Mutating an antibody Fv against Spironucleus salmonicida frataxin

The target is frataxin from Spironucleus salmonicida: MTYSLQVTSVLNNIQSLVEKALNVDTQLSYGVLQFPANNGQYVLNKQNPTQQLWLSSPVSGPSHFDLVDGKFKRNGVEISDLLKRELGIE

The starting Fv has these heavy and light variable domains: VH: QVQLVQSGAEVKKPGSSVKVSCKASGGNFKEYIISWVRQAPGQGLEWMGGIDLLLREANYAQKFQGRVTITADESTSTAYMELSSLRSEDTAVYYCARQPAIIRKGLTFVWGQGTTVTVSS VL: QSVLTQPPSVSEAPRQRVTISCSGSSSKFESFIVNWYQQLPGKAPKLLIYYNNKRASGVSDRFSGSKSGTSASLAISGLQSEDEADYYCAATGRNSKIPVFGGGTQLTVL

Co-folded model of the target and the binder:
């Protein structure tokens, strides 16, 4: 799969996870996913030049995740695992 | 029930090192931080450092930076604290404590039973 | 690092109410989360109050916590002899990475 397909799939999956688990409105447009949580605004933004997924979190601040085997990871930590922990999603 | 079981008491000579273990049972290992807190005889609680079990990131109190190393082994659900260059003033009870990385309902705060470390010549 | 100030000791009669204060020297204290721990003689600390004012499981409703501005308080009503212990506040940011402990308060029930 190309980066563009993989990052789009991951963003869609995160959007679904958040909307199903949290009763919040999300916005996903042009590779930017936004939603309110933890007294702030989460922003996930695709980064085509680096083939990364960037996170701005009101809890953990900015971080960059690399594409590894179809998943976006930072220091071995998948972005969805970090988000589940920050948002209290099982 | 969630429990933290620490390794047994140690008697050490000045200049040596000690490594204390803290085995966690129950709960999702990656939801928590393991902190190490010591208490010298007749004194208060003193935070030494801790490790985020998801991010595998350790943080240390400035006082112990360079002398303390905190690690964890996910496969055994065990955290370790090693304190080097021991001195008599390091004589204390060393506690591990498991706390939620993000505080929310359903997650628990648990302290280990303590490990007495005595540093004497 | 910030220091949390607690009175070294407090005392009060049985069945009365006592409060133990915990104050921070930094303006950042307002954004911190405060926990309270009880340490009975010879025992490991035990969580009483987390997230400023929430009681831990199994903790009597005689214990309550509050936080306002740069100060937090633990209140104990209906004092009993088994409440004699050391009490510690600890403050941390929301992600719980680096806590700051108070010096502890010795409670005597006279």
């Amino acid at each position: 799969m190309t980066y563009s397909l993989q990052v789009t799939s991951v963003l869609n999956n995160i959007q679904s996870l958040v909307e199903k688990a949290l009763n919040v409105d999300t916005q996903l447009s042009y590779g930017v996913l936004q939603f309110p949580a933890n007294n702030g605004q989460y922003v996930l933004n695709k980064q085509n030049p680096t083939q990364q997924l960037w996170l701005s979190s009101p809890v953990s601040g900015p971080s960059h995740f690399d594409l590894v085997d179809g998943k976006f990871k930072r220091n071995g930590v998948e972005i969805s695992d970090l988000l589940k922990r920050e948002l209290g999603i099982e | 029930q969630v429990q933290l079981v620490q390794s047994g008491a140690e008697v050490k000579k000045p200049g040596s090192s000690v490594k204390v273990s803290c085995k966690a049972s129950g709960g999702n290992f990656k939801e928590y931080i393991i902190s190490w807190v010591r208490q010298a005889p007749g004194q208060g609680l003193e935070w030494m450092g801790g490790i985020d079990l998801l991010l595998r990131e350790a943080n240390y109190a400035q006082k112990f930076q360079g002398r303390v190393t905190i690690t964890a082994d996910e496969s055994t659900s065990t955290a370790y604290m090693e304190l080097s260059s021991l001195r008599s003033e390091d004589t204390a009870v060393y506690y591990c404590a498991r706390q939620p990385a993000i505080i929310r309902k359903g997650l628990t705060f648990v302290w280990g039973q303590g490990t007495t470390v005595t540093v004497s010549s | 690092q910030s220091v949390l100030t607690q009175p070294p000791s407090v005392s009060e009669a049985p069945r009365q109410r006592v409060t133990i204060s915990c104050s921070g020297s930094s303006s950042k204290f307002e954004s911190f989360i405060v926990n309270w721990y009880q340490q009975l003689p010879g025992k490991a600390p035990k969580l009483l109050i987390y997230y400023n004012n929430k009681r831990a499981s199994g903790v009597s409703d005689r214990f309550s916590g509050s936080k306002s501005g740069t100060s937090a308080s633990l209140a104990i009503s209906g004092l009993q002899s088994e409440d004699e212990a050391d009490y510690y506040c600890a403050a941390t940011g929301r992600n719980s990475k680096i806590p700051v402990f108070g010096g502890g308060t010795q409670l005597t029930v006279l």

Numbering is sequential along each chain. Antibody residues are marked heavy or light; all others are the target's. Every structure and effect on binding described here is computed, and none is measured.

The site spans a helix bearing Asp81, Leu82, Arg85 and Glu86, together with nearby loops. In CDR-H2, heavy Asp52 and heavy Glu57 form salt bridges with Arg85 and Arg74, while heavy Leu54 and heavy Leu55 cover Val77. CDR-H3 lies against Arg85, Glu86 and Gly88, and light Arg94 in CDR-L3 hydrogen-bonds to Asn38.

Design 1. The outcome of heavy I102V with light N95G is a predicted gain in binding. In CDR-H3, the shorter valine keeps Glu86 and trades Arg85 for Val59. In CDR-L3, the asparagine only grazes Val59, whereas glycine makes a hydrogen bond to it, backbone to backbone. Heavy Arg56 loses its bond to the Asn75 backbone. Smaller residues may let the Val59 loop approach, though their contributions cannot be separated. Both are carried forward.

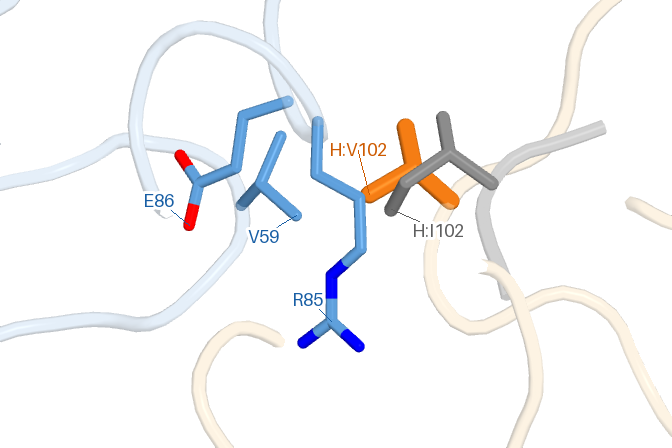
Heavy I102V beside Val59, Arg85 and Glu86, with the old side chain gray, the new one orange and target residues blue. These views use one predicted model apiece and draw its polar contacts as dashes; the discussion ignores those that don't recur across predictions.

Design 2. With heavy L54M in place, the target is predicted to be engaged better than by the running best. Methionine keeps leucine's contacts with Val77, Leu82 and Arg85 and also reaches Asp81, although heavy Val102 loses Val59. A longer, flexible nonpolar chain probably fits this helix face more closely. The mutation is kept.

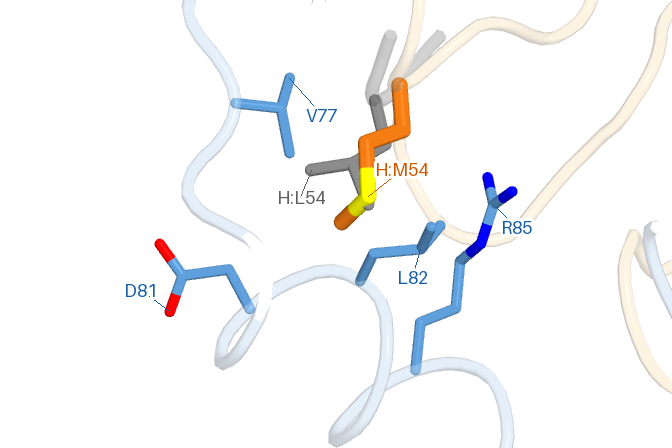
Heavy L54M with Val77, Asp81, Leu82 and Arg85.

Design 3. For heavy D52G with heavy V102S, the prediction flags a large affinity loss. Glycine removes the carboxylate that pairs with Arg85, and serine offers less nonpolar surface to Glu86. No reliable pose emerges, so new contacts cannot be read, and either mutation could be responsible.

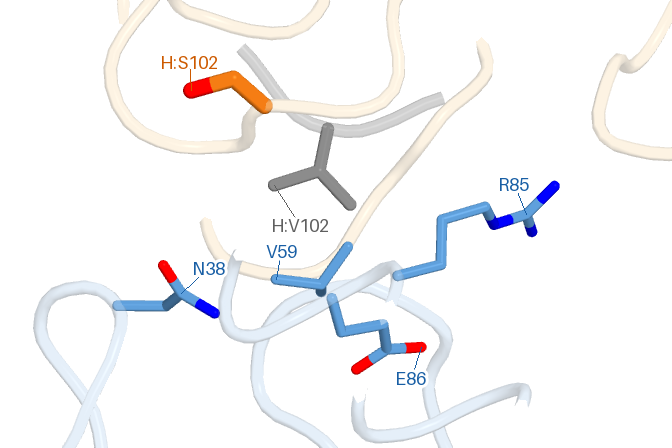
Heavy V102S laid onto the earlier pose, near Asn38, Val59, Arg85 and Glu86.

Design 4. The outcome of heavy K30R, heavy M54L and light A56P is a predicted loss of binding. Heavy Arg30 preserves the backbone hydrogen bond to Arg85, and light position 56 has no lasting target contact either way. Restoring leucine gives up Asp81, and design 2 makes this reversal the likeliest cause.

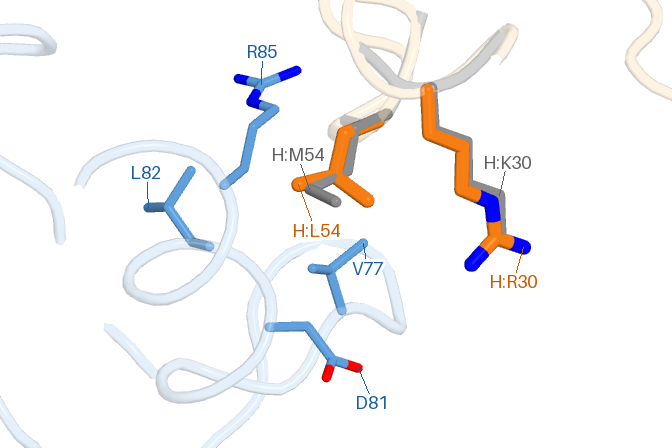
Heavy M54L and heavy K30R with Val77, Asp81, Leu82 and Arg85.

Design 5. With heavy A101V, light G93E and light K97R in place, predicted engagement is better than that of the running best. Heavy Val101 rests on Arg85 as alanine does, but with more nonpolar surface, and heavy Val102 regains Val59. Light position 93 makes no stable contact, and light position 97 still holds a positive charge near Arg85. Tighter CDR-H3 packing is plausible, but no mutation is isolated. All three are carried forward.

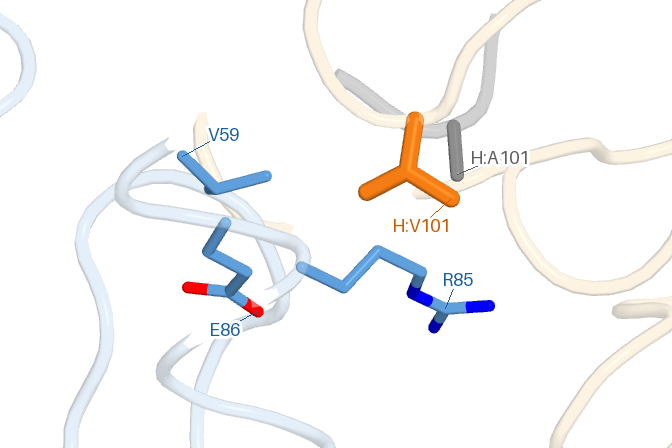
Heavy A101V with Val59, Arg85 and Glu86.

Design 6. For heavy E31L, heavy D52G and light G95K, a large affinity loss is predicted. The complex has no dependable pose. In the running best, heavy Glu31 only brushes Arg85, and the light Gly95 backbone now bonds to Pro58. Removing the heavy Asp52 salt bridge is the change shared with design 3, making it the chief suspect.

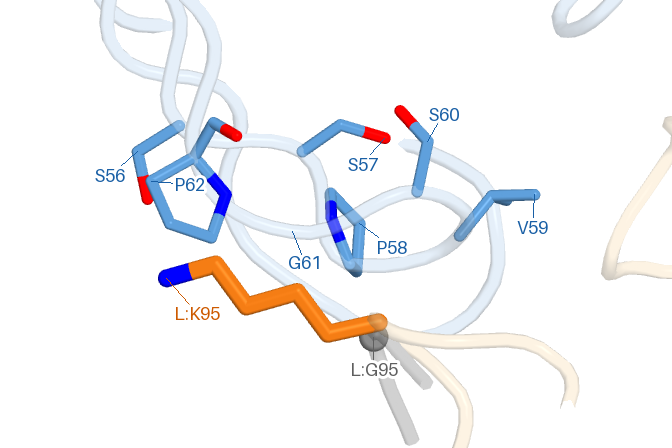
Light G95K laid onto the earlier pose, beside the target stretch from Ser56 to Pro62.

Design 7. The outcome of heavy Y32W with heavy D52T is a large predicted loss of binding, with no trustworthy pose. Threonine can hydrogen-bond but cannot balance the charge of Arg85. Heavy Tyr32 hardly meets that arginine, though the bulk of tryptophan could also interfere.

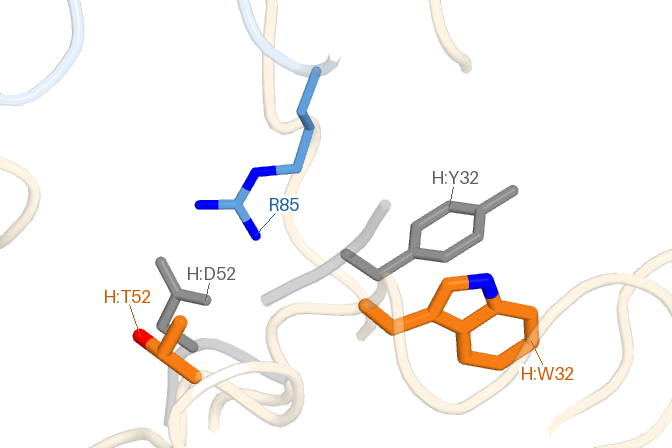
Heavy D52T and heavy Y32W laid onto the earlier pose, near Arg85.

Design 8. With heavy V102T in place, the target is predicted to be engaged worse than by the running best. Threonine has nearly valine's shape, with a hydroxyl replacing a methyl. It gains a hydrogen bond to the Glu86 backbone but gives up the packing against Val59 and Glu86. The new bond apparently does not repay the lost nonpolar contact.

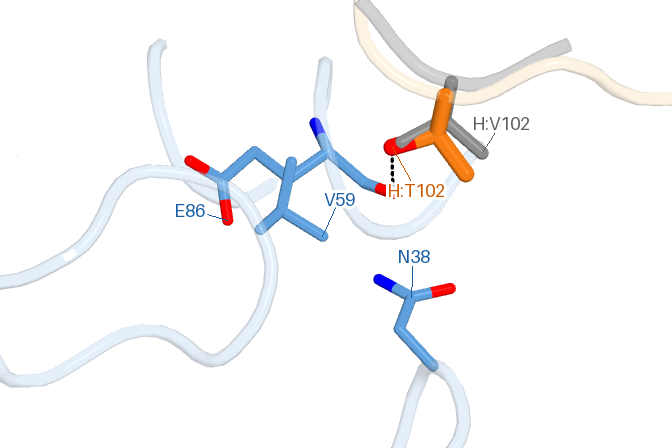
Heavy V102T with Asn38, Val59 and Glu86.

Design 9. For heavy E31K with heavy F109I, the prediction shows no real change in affinity. Heavy position 31 skims Arg85 with either charge, and heavy position 109 has no persistent target contact. Heavy Lys30 and heavy Arg104 lose their bonds to Arg85, and the latter also leaves Gly88. In possible compensation, heavy Arg104 bonds to the Glu86 backbone and heavy Val101 meets Glu86. The running best stands.

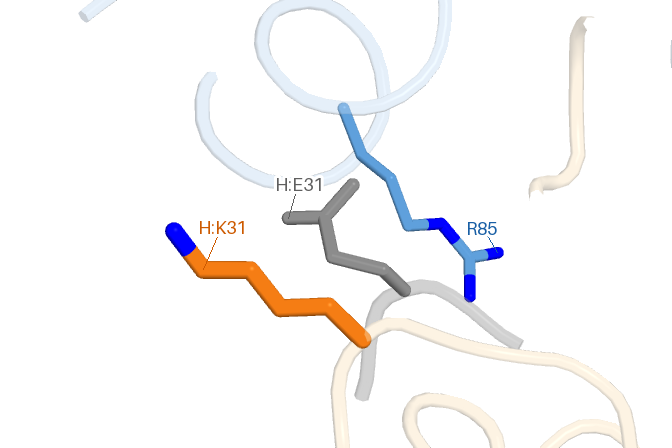
Heavy E31K near Arg85.

Design 10. The outcome of heavy L55G is a large predicted loss of binding. Leucine nestles among Arg74, Val77 and Leu82, and its backbone bonds to Asn75. Glycine retains only glancing contact with Asn75 and Val77. It probably leaves the hydrophobic patch uncovered and may also loosen CDR-H2.

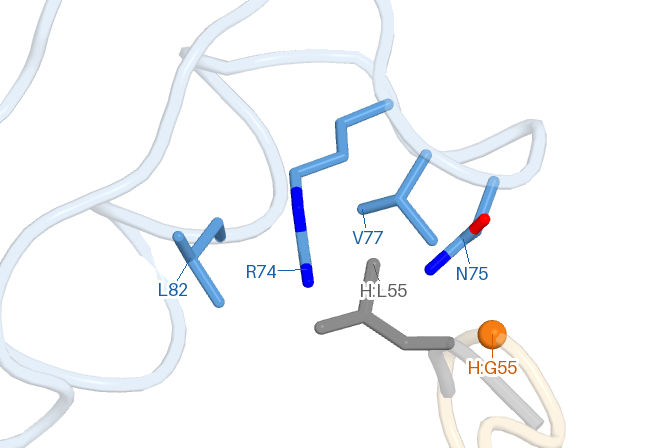
Heavy L55G with Arg74, Asn75, Val77 and Leu82.

Design 11. With heavy Y32L, heavy D52N and light R94Q in place, predicted engagement is far worse than that of the running best, and the pose shifts. Heavy Asn52, shaped like aspartate but neutral, loses Arg85 and just reaches Ser60. Heavy Leu32 falls out of contact, and light Gln94 exchanges the Asn38 backbone bond for faint contact with Gly40 and Gln41. Heavy Lys30 and heavy Arg104 release Arg85, and heavy Val102 leaves Glu86. New light-chain contacts with Asn39 and Ser60 do not compensate. The missing charge at heavy position 52 is again the likely, though unisolated, cause.

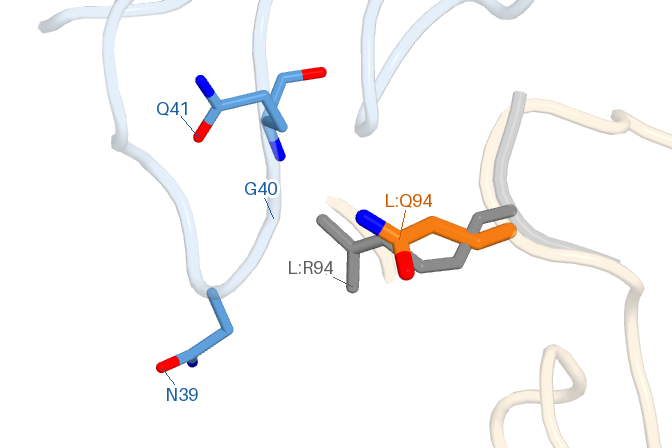
Light R94Q near Asn39, Gly40 and Gln41, with the old binder laid onto the new pose.

Design 12. For heavy E31T with heavy L55R, the prediction flags a large affinity loss and yields no credible pose. Heavy position 31 tolerates a change in design 9, so suspicion falls on the arginine. It would bring a positive charge onto a hydrophobic patch flanked by Arg74 and Arg85.

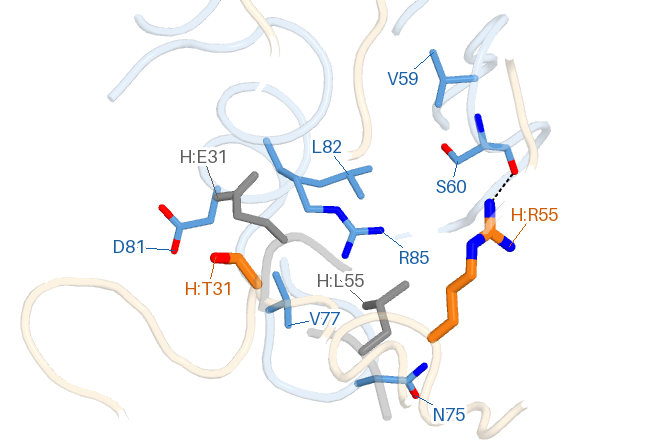
Heavy L55R and heavy E31T, with target residues including Asn75, Val77, Leu82 and Arg85.

Design 13. The outcome of heavy M54I with heavy L55M is a large predicted loss of binding. Both residues covering Val77 and Leu82 remain nonpolar, yet no convincing pose forms. Shape may matter too: isoleucine branches close to the backbone, and methionine lacks leucine's forked tip. The two effects cannot be separated.

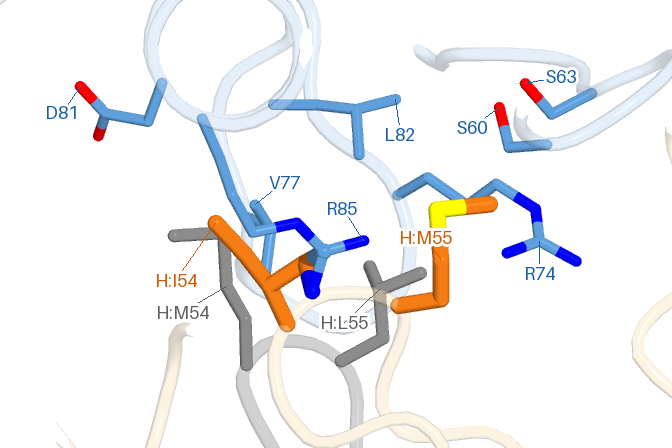
Heavy L55M and heavy M54I, with target residues including Arg74, Val77, Leu82 and Arg85.

Design 14. With light G95Y in place, the target is predicted to be engaged about as well as by the running best. The backbone bond to Pro58 gives way to tyrosine lying along Pro58, Val59, Ser60 and Gly61. The exchange appears even, so this position has room for a large ring. Glycine is retained.

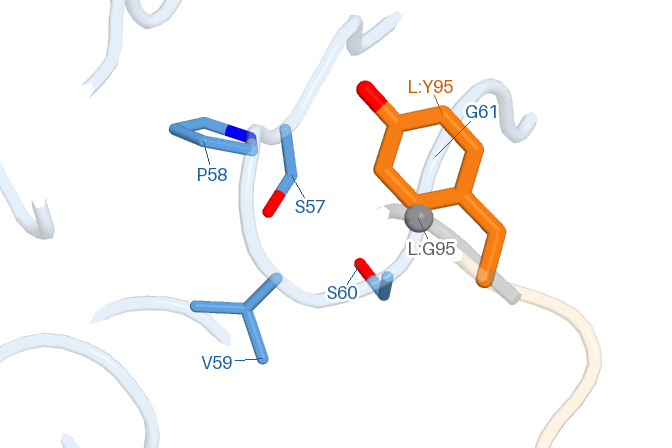
Light G95Y with Ser57, Pro58, Val59, Ser60 and Gly61.

Design 15. For heavy E57G with light G95T, a large affinity loss is predicted, without a reliable pose. Heavy Glu57 supplies a salt bridge to Arg74 and both hydrogen-bonds to and rests against Asn75. Since light position 95 accepts tyrosine, losing the glutamate is the likelier cause, although threonine may strain CDR-L3.

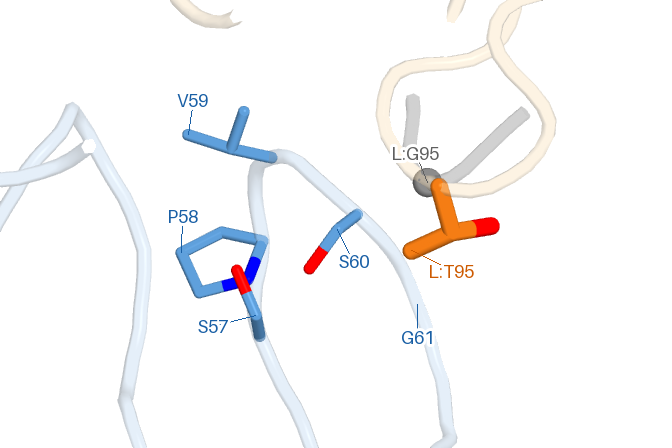
Light G95T laid onto the earlier pose, beside the target loop from Ser57 to Gly61.

Design 16. The outcome of heavy E31K, heavy V102N and light S96A is a large predicted loss of binding. Heavy Lys31 stays marginal, and light position 96 loses a faint contact with Val59. Heavy Asn102 replaces firm packing on Val59 and Glu86 with loose contacts around Asn38 and Arg85 through Gly88. Heavy Arg104 lets go of Arg85 and Gly88, and contacts gained elsewhere with Asn38, Asn39 and Glu86 fall short. As in design 8, a polar residue seems ill suited to heavy position 102.

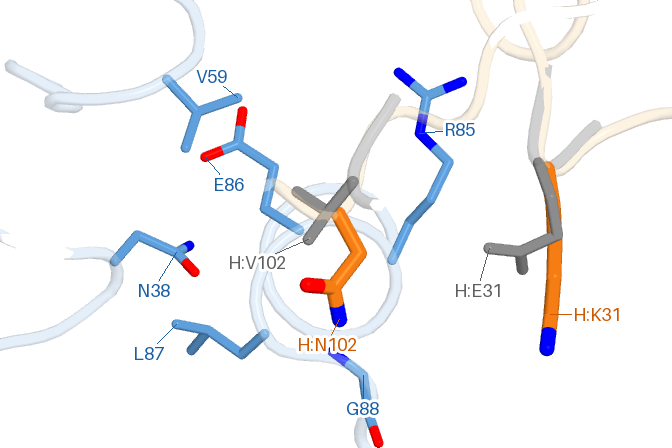
Heavy V102N and heavy E31K with Asn38, Val59 and Arg85 through Gly88.

Design 17. With heavy L55E in place, predicted engagement is far worse than that of the running best. Glutamate forms salt bridges with Arg74 and Arg85, but leucine's packing and backbone bond vanish, and heavy Glu57 loses its hydrogen bond to Asn75. Both arginines already have acidic partners, so the added charge probably cannot make up for the lost cover over Val77 and Leu82.

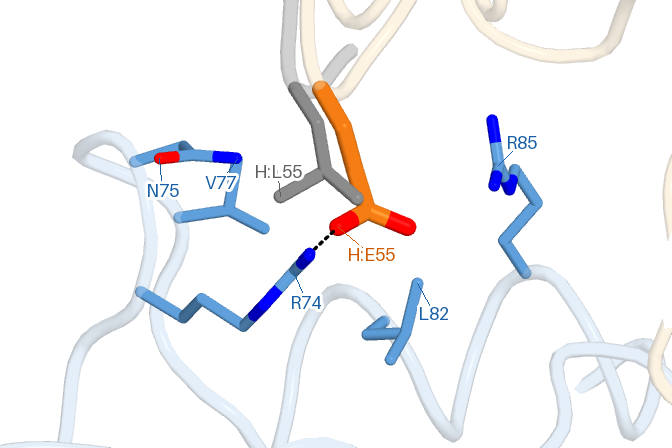
Heavy L55E with Arg74, Asn75, Val77, Leu82 and Arg85.

The best design overall is design 5, which carries heavy L54M, A101V and I102V and light G93E, N95G and K97R. Its modelled interface is confident, and it is predicted to bind far better than the starting Fv.

Its sequences are: VH: QVQLVQSGAEVKKPGSSVKVSCKASGGNFKEYIISWVRQAPGQGLEWMGGIDLMLREANYAQKFQGRVTITADESTSTAYMELSSLRSEDTAVYYCARQPVVIRKGLTFVWGQGTTVTVSS VL: QSVLTQPPSVSEAPRQRVTISCSGSSSKFESFIVNWYQQLPGKAPKLLIYYNNKRASGVSDRFSGSKSGTSASLAISGLQSEDEADYYCAATERGSRIPVFGGGTQLTVL

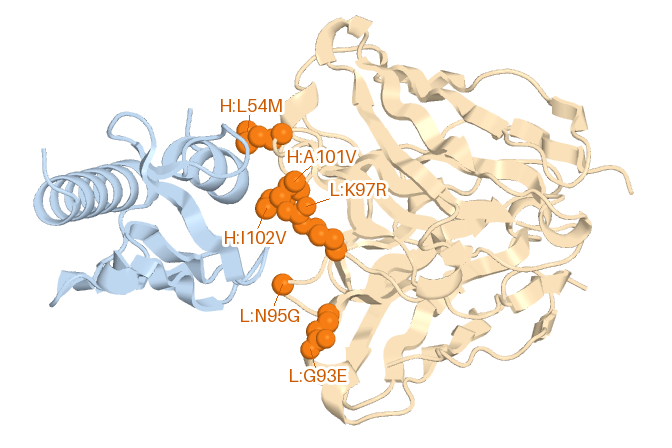
The final complex, with the target pale blue, the binder pale orange and side chains that differ from the start as orange spheres.

Against this target, the predictions favor a CDR-H2 with a nonpolar center and acidic flanks. Leucine at heavy position 55 and methionine at heavy position 54 cover Val77 and Leu82. Heavy Asp52 pairs with Arg85 and heavy Glu57 with Arg74; both appear important, although neither is mutated alone. In CDR-H3, the predictions favor a small nonpolar side chain such as valine at heavy position 102, between Val59 and Glu86, and accommodate valine at heavy position 101 against Arg85. Light position 95 takes glycine or tyrosine, and heavy position 31 tolerates either charge. The changes to avoid are removing either CDR-H2 acid, placing glycine or a charge at heavy position 55, and making heavy position 102 polar, even when doing so offers a new salt bridge or hydrogen bond.